# Shaping a nanobody against a PilN domain-containing protein

The starting design is a nanobody that sits against a PilN domain-containing protein from a Deltaproteobacteria bacterium, using its CDR loops and one face of its framework. All structures and outcomes here are computed, not measured, so real binding may differ.

Target: MIDDLTKKKVGPVKIMESLSLATPARLWLTEFRESGGNLTLAGLAVDNQTVADFLKSLATSAYFANVDLVETTQVEQEGVPLKKFSIRSQLLYQAALPPASPQKPAAPPAPAKGGK

Starting nanobody: QVQLQESGGGLVQAGGSLRLSCAKSGRTGSIRQMGWFRQAPGKEREFVAAIKWSNGITNYADSVKGRFTILRDKGMNTAYLQMNSLEPEDTAVYYCAAVVSEEGSIVAEIFWGQGTQVTVSS

Predicted complex (target, then binder):
Amino acid sequence: MIDDLTKKKVGPVKIMESLSLATPARLWLTEFRESGGNLTLAGLAVDNQTVADFLKSLATSAYFANVDLVETTQVEQEGVPLKKFSIRSQLLYQAALPPASPQKPAAPPAPAKGGK
Amino acid sequence: QVQLQESGGGLVQAGGSLRLSCAKSGRTGSIRQMGWFRQAPGKEREFVAAIKWSNGITNYADSVKGRFTILRDKGMNTAYLQMNSLEPEDTAVYYCAAVVSEEGSIVAEIFWGQGTQVTVSS
């Protein structure tokens, strides 16, 4: 399936921009899944305070509602203890657009471009 | 492939300065952040400093605040760690790290340099 990204990029661009602004320098995302306005994020951070700061930044954004930390676990990468986290949220920006027809969650946004 | 080239380590006397550099090679992938971790003998590798590529916002470990400054040169895909007022406790192997995403993706992967020895003598 080939999506016409130029036709809908205002909504996805704003979400991506908001996520980029909210991520601290000590945190990065490893998963992004969206279906029907339901967002799941996963990533790594250097410590729990960094994860907490990220949650606060998301919660103050106009685009995310019901930001919930689902899980944190410690992992090790190249001898560095890191915190792996998972967050769920709802996209308010998607709710401000005409809602899509109710149906089962679609596959995550397919980045037809570079990797996704 | 993302590759990181580190330089600038060495031996310095306490109170001295060193500047580390780390350059991402290749034209694929977009840097989201770059930074340094360090590992002293007998210790775990610990965070030192990081910088967001888009806007230059920095984070530092408390142990280095006020003495170390991380900088970026977007045109050279290079980060620098200026280390001033070095103390013997700063002796460690310093590892550059870069968080790199594919174009158009918010999802990224971390890549590690091979490490550069910094030794601060009293």

Numbering is sequential along each chain. In CDR3, Ile106 nestles among the target's Met16, Leu19, Ser20, Leu29 and Phe32, while Val99 and Ile110 meet target Trp28. CDR1 and CDR2 hydrogen-bond to the target between Ser20 and Leu27, and the framework covers target Val46, Glu78, Val80 and Pro81. Each mutant is built on the running best and compared with it.

## The contacts of CDR3 and CDR2

Is Ile106→Lys a neutral change for binding? No, it is predicted to be highly detrimental. Isoleucine fills a largely hydrophobic patch between the target's helix and strands, whereas the mutant cannot be placed reliably. Burying a charge there is probably too costly.

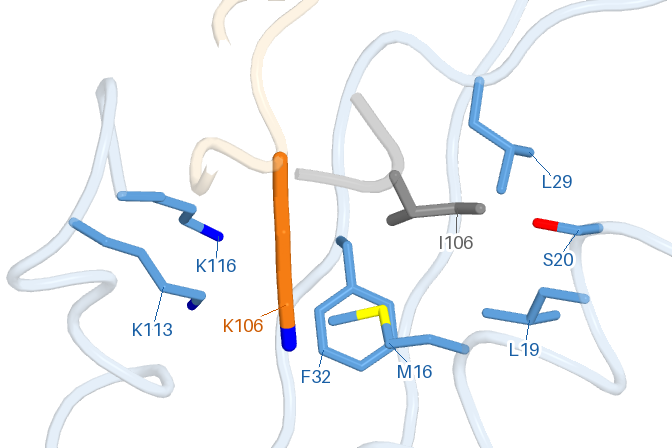
Ile106→Lys, overlaid on the earlier pose near target Met16, Leu19, Leu29 and Phe32, with the old side chain gray, the new one orange and target residues blue. The close-ups each come from a single predicted structure, whose polar contacts are dashed; some don't hold up in repeat predictions, and the text doesn't count them.

How does Ile110→Val change binding? It sharply erodes predicted binding. Isoleucine rests against target Trp28, and with valine no dependable binding position emerges. One carbon shorter, valine may cover the indole ring poorly.

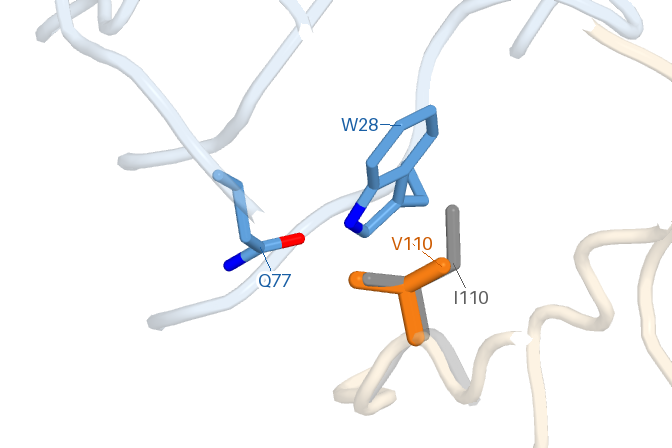
Ile110→Val beside target Trp28 and Gln77.

Does Lys52→Arg affect binding? It seems to: modelled binding weakens greatly. Lysine hydrogen-bonds to the backbone of target Ser20, Leu21 and Thr23, while the mutant's placement is uncertain. A compact ammonium group likely fits among these carbonyls better than arginine's broad, flat tip, despite the shared charge.

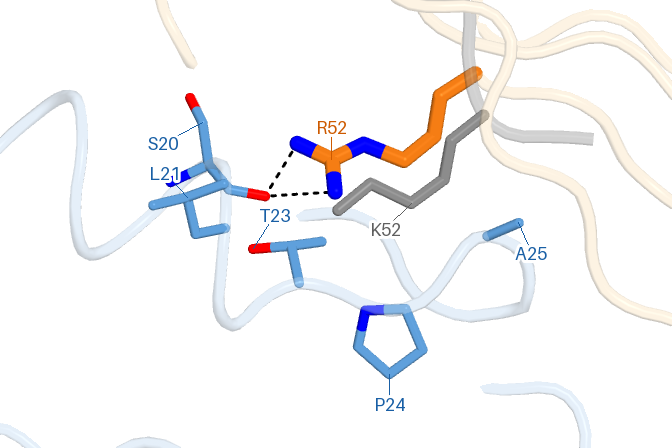
Lys52→Arg with target Ser20, Leu21, Thr23 and Ala25.

True or false: the Asn59→Met mutant and the running best bind about equally? False; the mutant is expected to bind far worse. Asparagine hydrogen-bonds to the backbone of target Ala25 and touches Arg26. Methionine lacks that polar amide, which may be why no convincing complex forms.

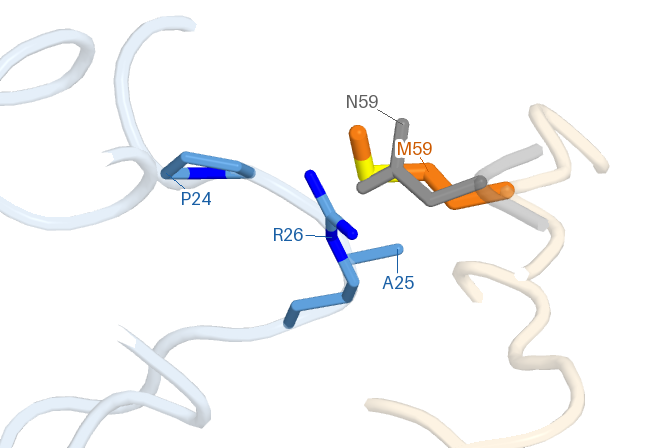
Asn59→Met beside target Pro24, Ala25 and Arg26.

## Along CDR3

Is Val100→Ile neutral as far as binding goes? No, it is predicted to be beneficial, and it joins the running best. Neither residue keeps steady contact with the target, so the contacts do not explain the gain.

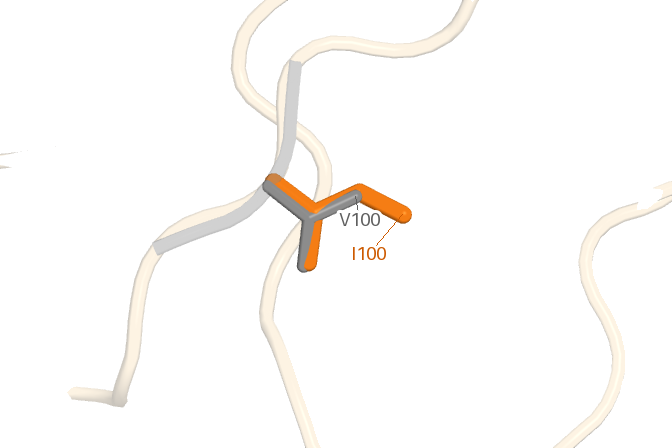
Val100→Ile, with no target residue near enough to draw.

What does Ile110→Leu do to binding? It erodes computed binding. Leucine still lies against target Trp28 and is the same size as isoleucine, which suggests that the position of the branch matters too.

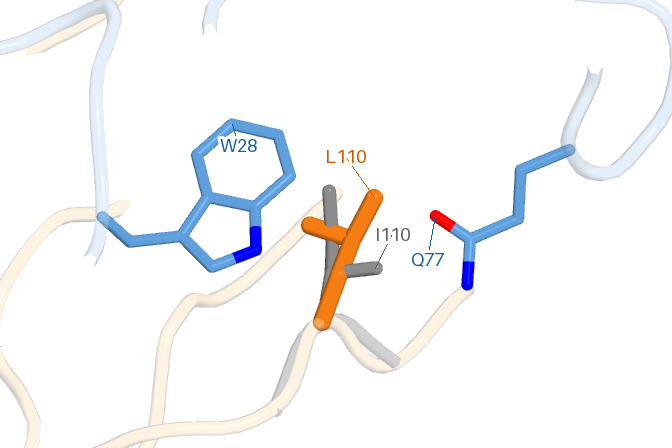
Ile110→Leu next to target Trp28 and Gln77.

Does Val99→Ile make a difference? It seems to: predicted binding weakens. Both side chains touch target Trp28, so the contacts show no clear cause. The extra carbon may crowd an already snug spot.

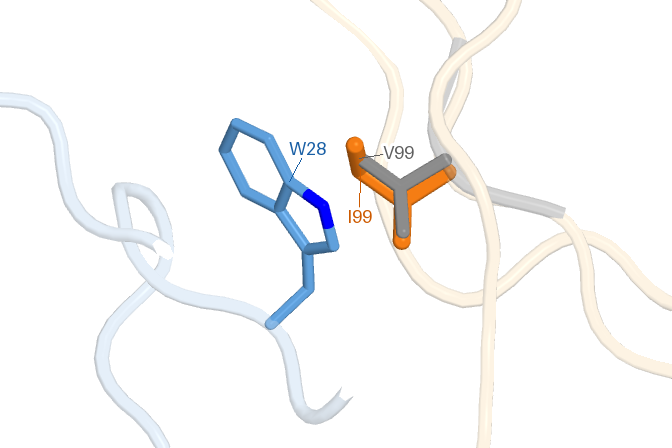
Val99→Ile beside target Trp28.

The Ala108→Gly mutant binds about as well as the running best: true or false? False; it binds better in the model, and the edit is kept. The backbone hydrogen bond with target Leu29 persists. Elsewhere, binder Asn59 gains a bond to the backbone of target Arg26 and binder Ile106 picks up contact with target Met16, while binder Gln33 gives up its bond to target Pro24 and its packing against Ala25. Removing the methyl group may let the loop settle more comfortably along the target's strand.

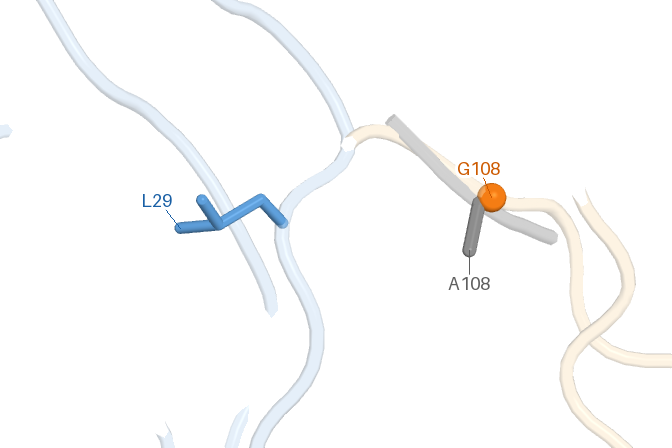
Ala108→Gly alongside target Leu29.

## Around the target's Trp28 strand

Is Gln33→Tyr a neutral change? No, it is expected to be very detrimental. In the running best, this CDR1 glutamine hydrogen-bonds to the backbone of target Ala25 and Leu27. The mutant has no trustworthy placement, perhaps because a rigid ring cannot reproduce those bonds in the same space.

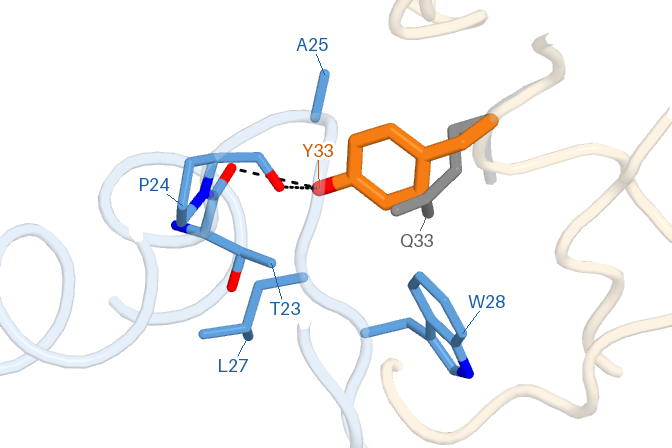
Gln33→Tyr near target Pro24, Ala25, Leu27 and Trp28.

How does Gly108→Asn alter binding? It severely erodes modelled binding. Glycine pairs with the backbone of target Leu29, but asparagine leaves the whole arrangement in doubt. Since glycine also outdoes alanine, room here is probably scarce.

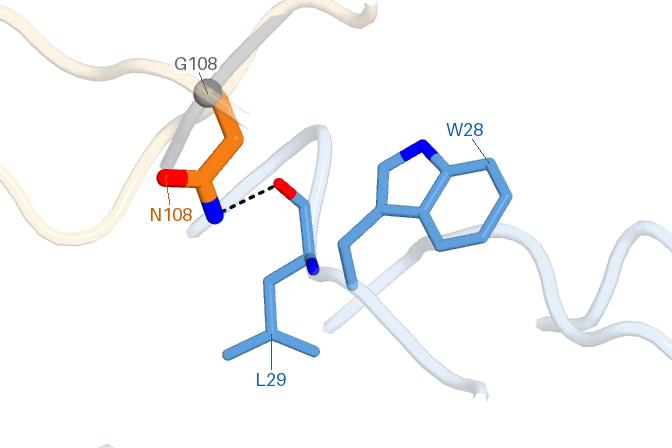
Gly108→Asn with target Trp28 and Leu29.

Does Ile110→Pro affect the hold on the target? It seems to: predicted binding becomes much weaker. Proline still touches target Trp28, but the backbone of binder Tyr60 loses its hydrogen bond to target Arg26. Proline lacks isoleucine's shape and may also distort the loop.

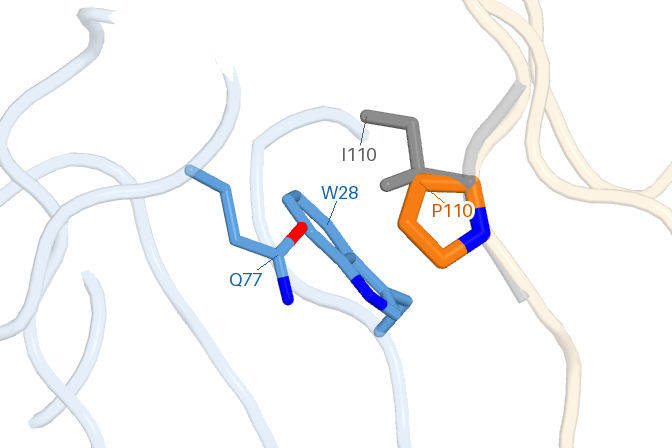
Ile110→Pro near target Trp28 and Gln77.

## The CDR2 rim and the middle of CDR3

True or false: the Ile51→Val mutant and the running best bind about equally? True, their predicted binding is similar, and Ile51 stays. Either residue only grazes target Ala25, so there is probably little to lose.

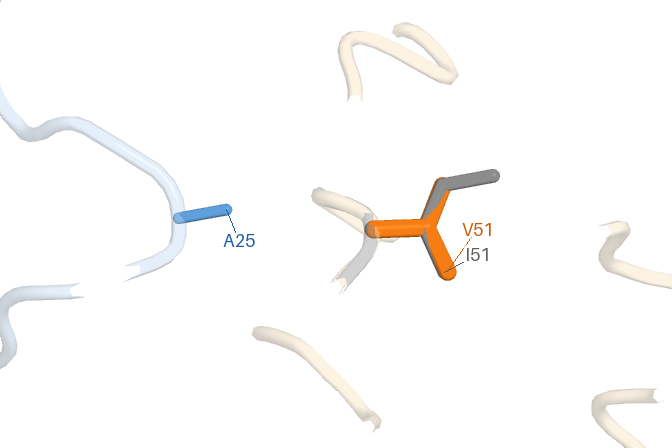
Ile51→Val near target Ala25.

Is Ile106→Tyr neutral for binding? No, it is computed to be strongly detrimental. Tyrosine keeps contact with target Met16 and reaches Thr6, but leaves Leu19, Leu29 and Phe32. Binder Val107 also parts from target Phe32. The ring appears too large, or its hydroxyl too polar, for the space isoleucine occupies.

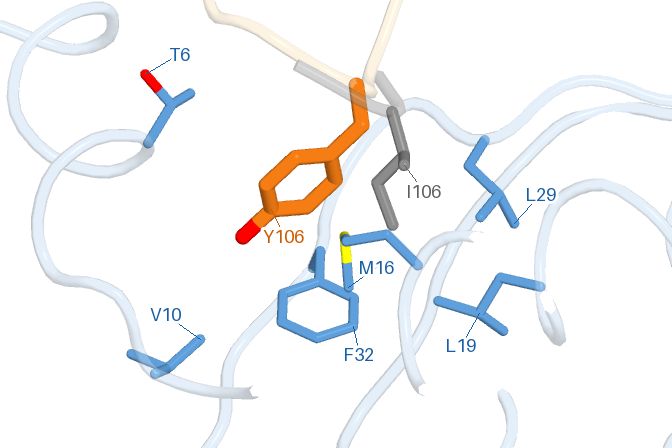
Ile106→Tyr with target Thr6, Met16, Leu19, Leu29 and Phe32.

What effect does Ile57→Ser have? It leaves predicted binding about as is, and is not adopted. Both residues merely brush target Ala25. Binder Arg32 loses its hydrogen bond to target Ser20, apparently at little cost.

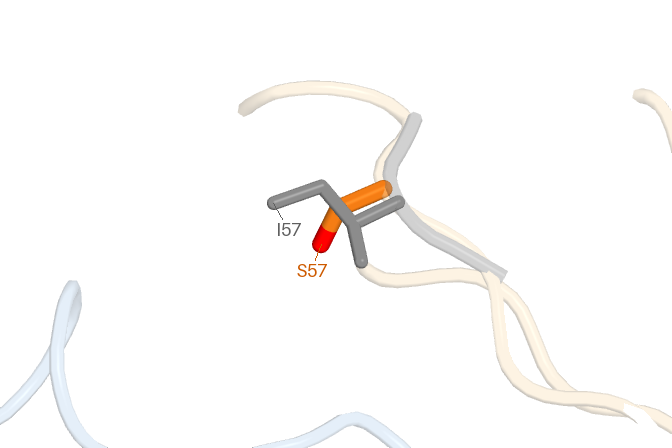
Ile57→Ser, with no target residue within drawing range.

Does Gly108→Leu influence binding? It seems to: expected binding drops steeply. Where glycine allows backbone pairing with target Leu29, leucine yields no reliable complex. Polar asparagine and nonpolar leucine fare alike, pointing to bulk as the likely problem.

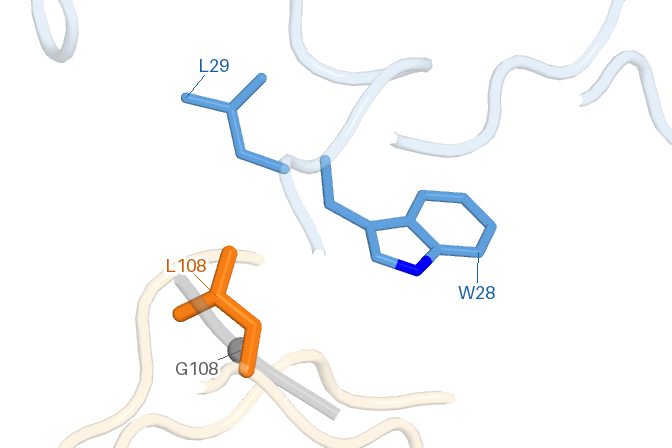
Gly108→Leu, overlaid on the earlier pose beside target Trp28 and Leu29.

The Ile51→Thr mutant roughly matches the running best: true or false? True, they bind about equally in the model, so isoleucine remains. Threonine skims target Ala25 just as lightly, suggesting that the interface depends little on this side chain.

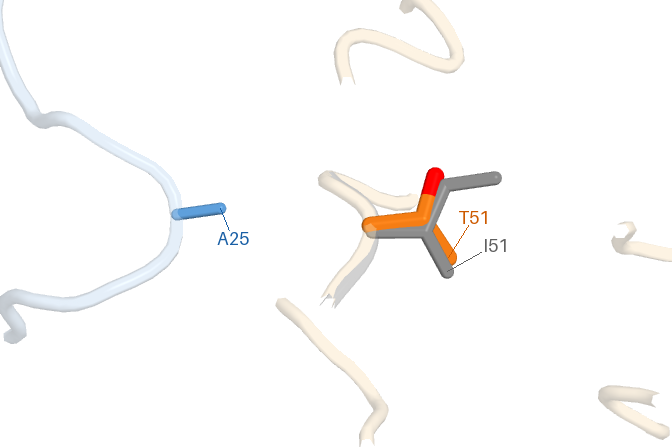
Ile51→Thr near target Ala25.

## The target's helix end and the loop beyond

Is Arg32→Tyr a neutral change? No, it is predicted to do serious harm. This CDR1 position trades its hydrogen bond with target Ser20 for one with Thr23, to which binder Lys52 also gains a bond. These contacts do not account for so large a decline.

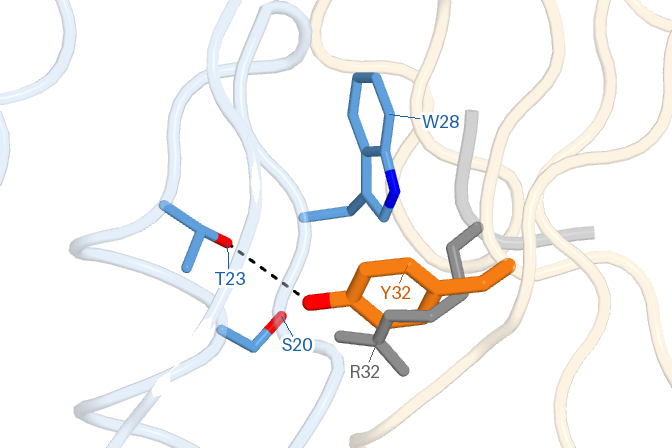
Arg32→Tyr with target Ser20, Thr23 and Trp28.

How does Asn59→Glu change binding? It boosts predicted binding and is carried forward. Glutamate keeps the hydrogen bonds to the backbone of target Ala25 and Arg26, touches Pro24 and forms a salt bridge with Arg26. That charge pairing plausibly outweighs the loss of the bond between binder Tyr60's backbone and the same arginine.

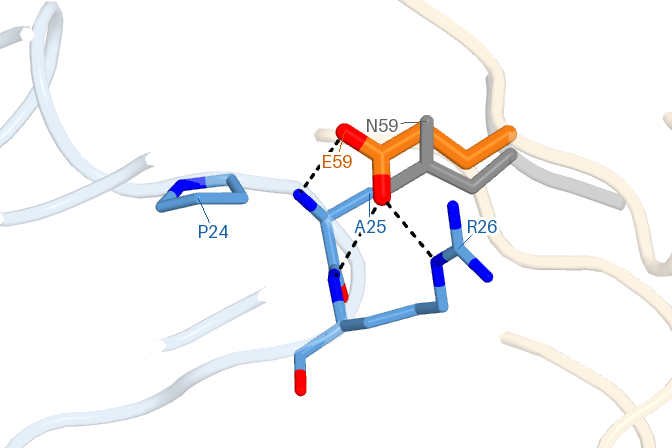
Asn59→Glu beside target Pro24, Ala25 and Arg26.

Does Arg32→Trp affect binding? It seems to: computed binding is far weaker. Tryptophan leans against target Ser20 without hydrogen-bonding to it, and binder Gln33 regains its bond to the backbone of target Pro24. Because the Ile57→Ser mutant loses the Ser20 bond harmlessly, the likelier trouble with both aromatic residues is their bulk or missing positive charge.

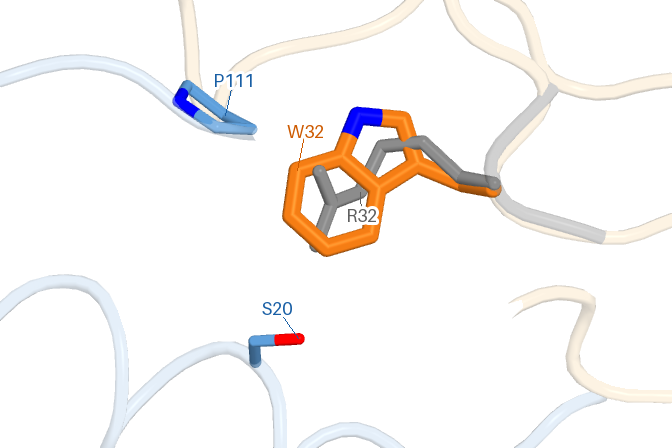
Arg32→Trp near target Ser20 and Pro111, with the earlier binder overlaid on the new pose.

## The interface as a whole

The overall best design carries Val100→Ile + Ala108→Gly + Asn59→Glu. It is predicted to bind far better than the starting nanobody, through a confidently modelled interface.

Final nanobody: QVQLQESGGGLVQAGGSLRLSCAKSGRTGSIRQMGWFRQAPGKEREFVAAIKWSNGITEYADSVKGRFTILRDKGMNTAYLQMNSLEPEDTAVYYCAAVISEEGSIVGEIFWGQGTQVTVSS

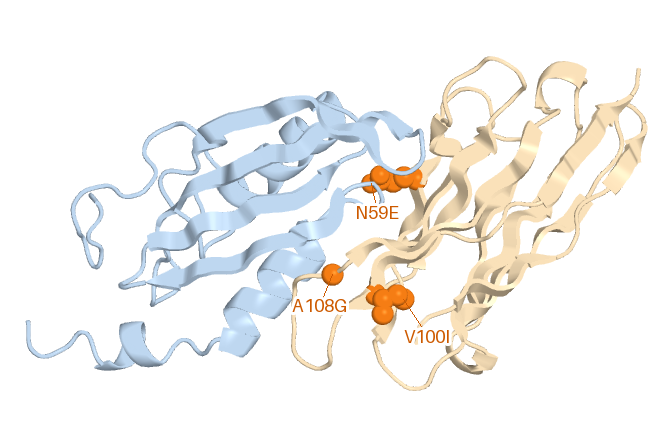
The final complex, with the target pale blue, the binder pale orange and the side chains that differ from the start as orange spheres.

In CDR3, the predictions favor closely fitted aliphatic side chains: Ile106 in the target's hydrophobic patch, and Val99 and Ile110 against target Trp28. Glycine suits binder position 108, where the backbone pairs with target Leu29, and isoleucine is preferred to valine at 100 despite making no steady contact.

Along the target's helix end and loop, they favor polar partners: Gln33 and Lys52 for the target's backbone, Arg32 near target Ser20, and Glu59 opposite target Arg26. The framework's Phe37, Glu44, Arg45, Phe47 and Trp112 complete the modelled interface but go untested, while binder positions 51 and 57 tolerate the smaller residues tried.

On the binder, the predictions argue against lysine or tyrosine at 106, bulk at 108, aromatic rings at 32 and 33, and methionine at 59. Even conservative swaps at 52, 99 and 110 lower expected binding, so this target appears to want the exact shape as well as the matching chemistry.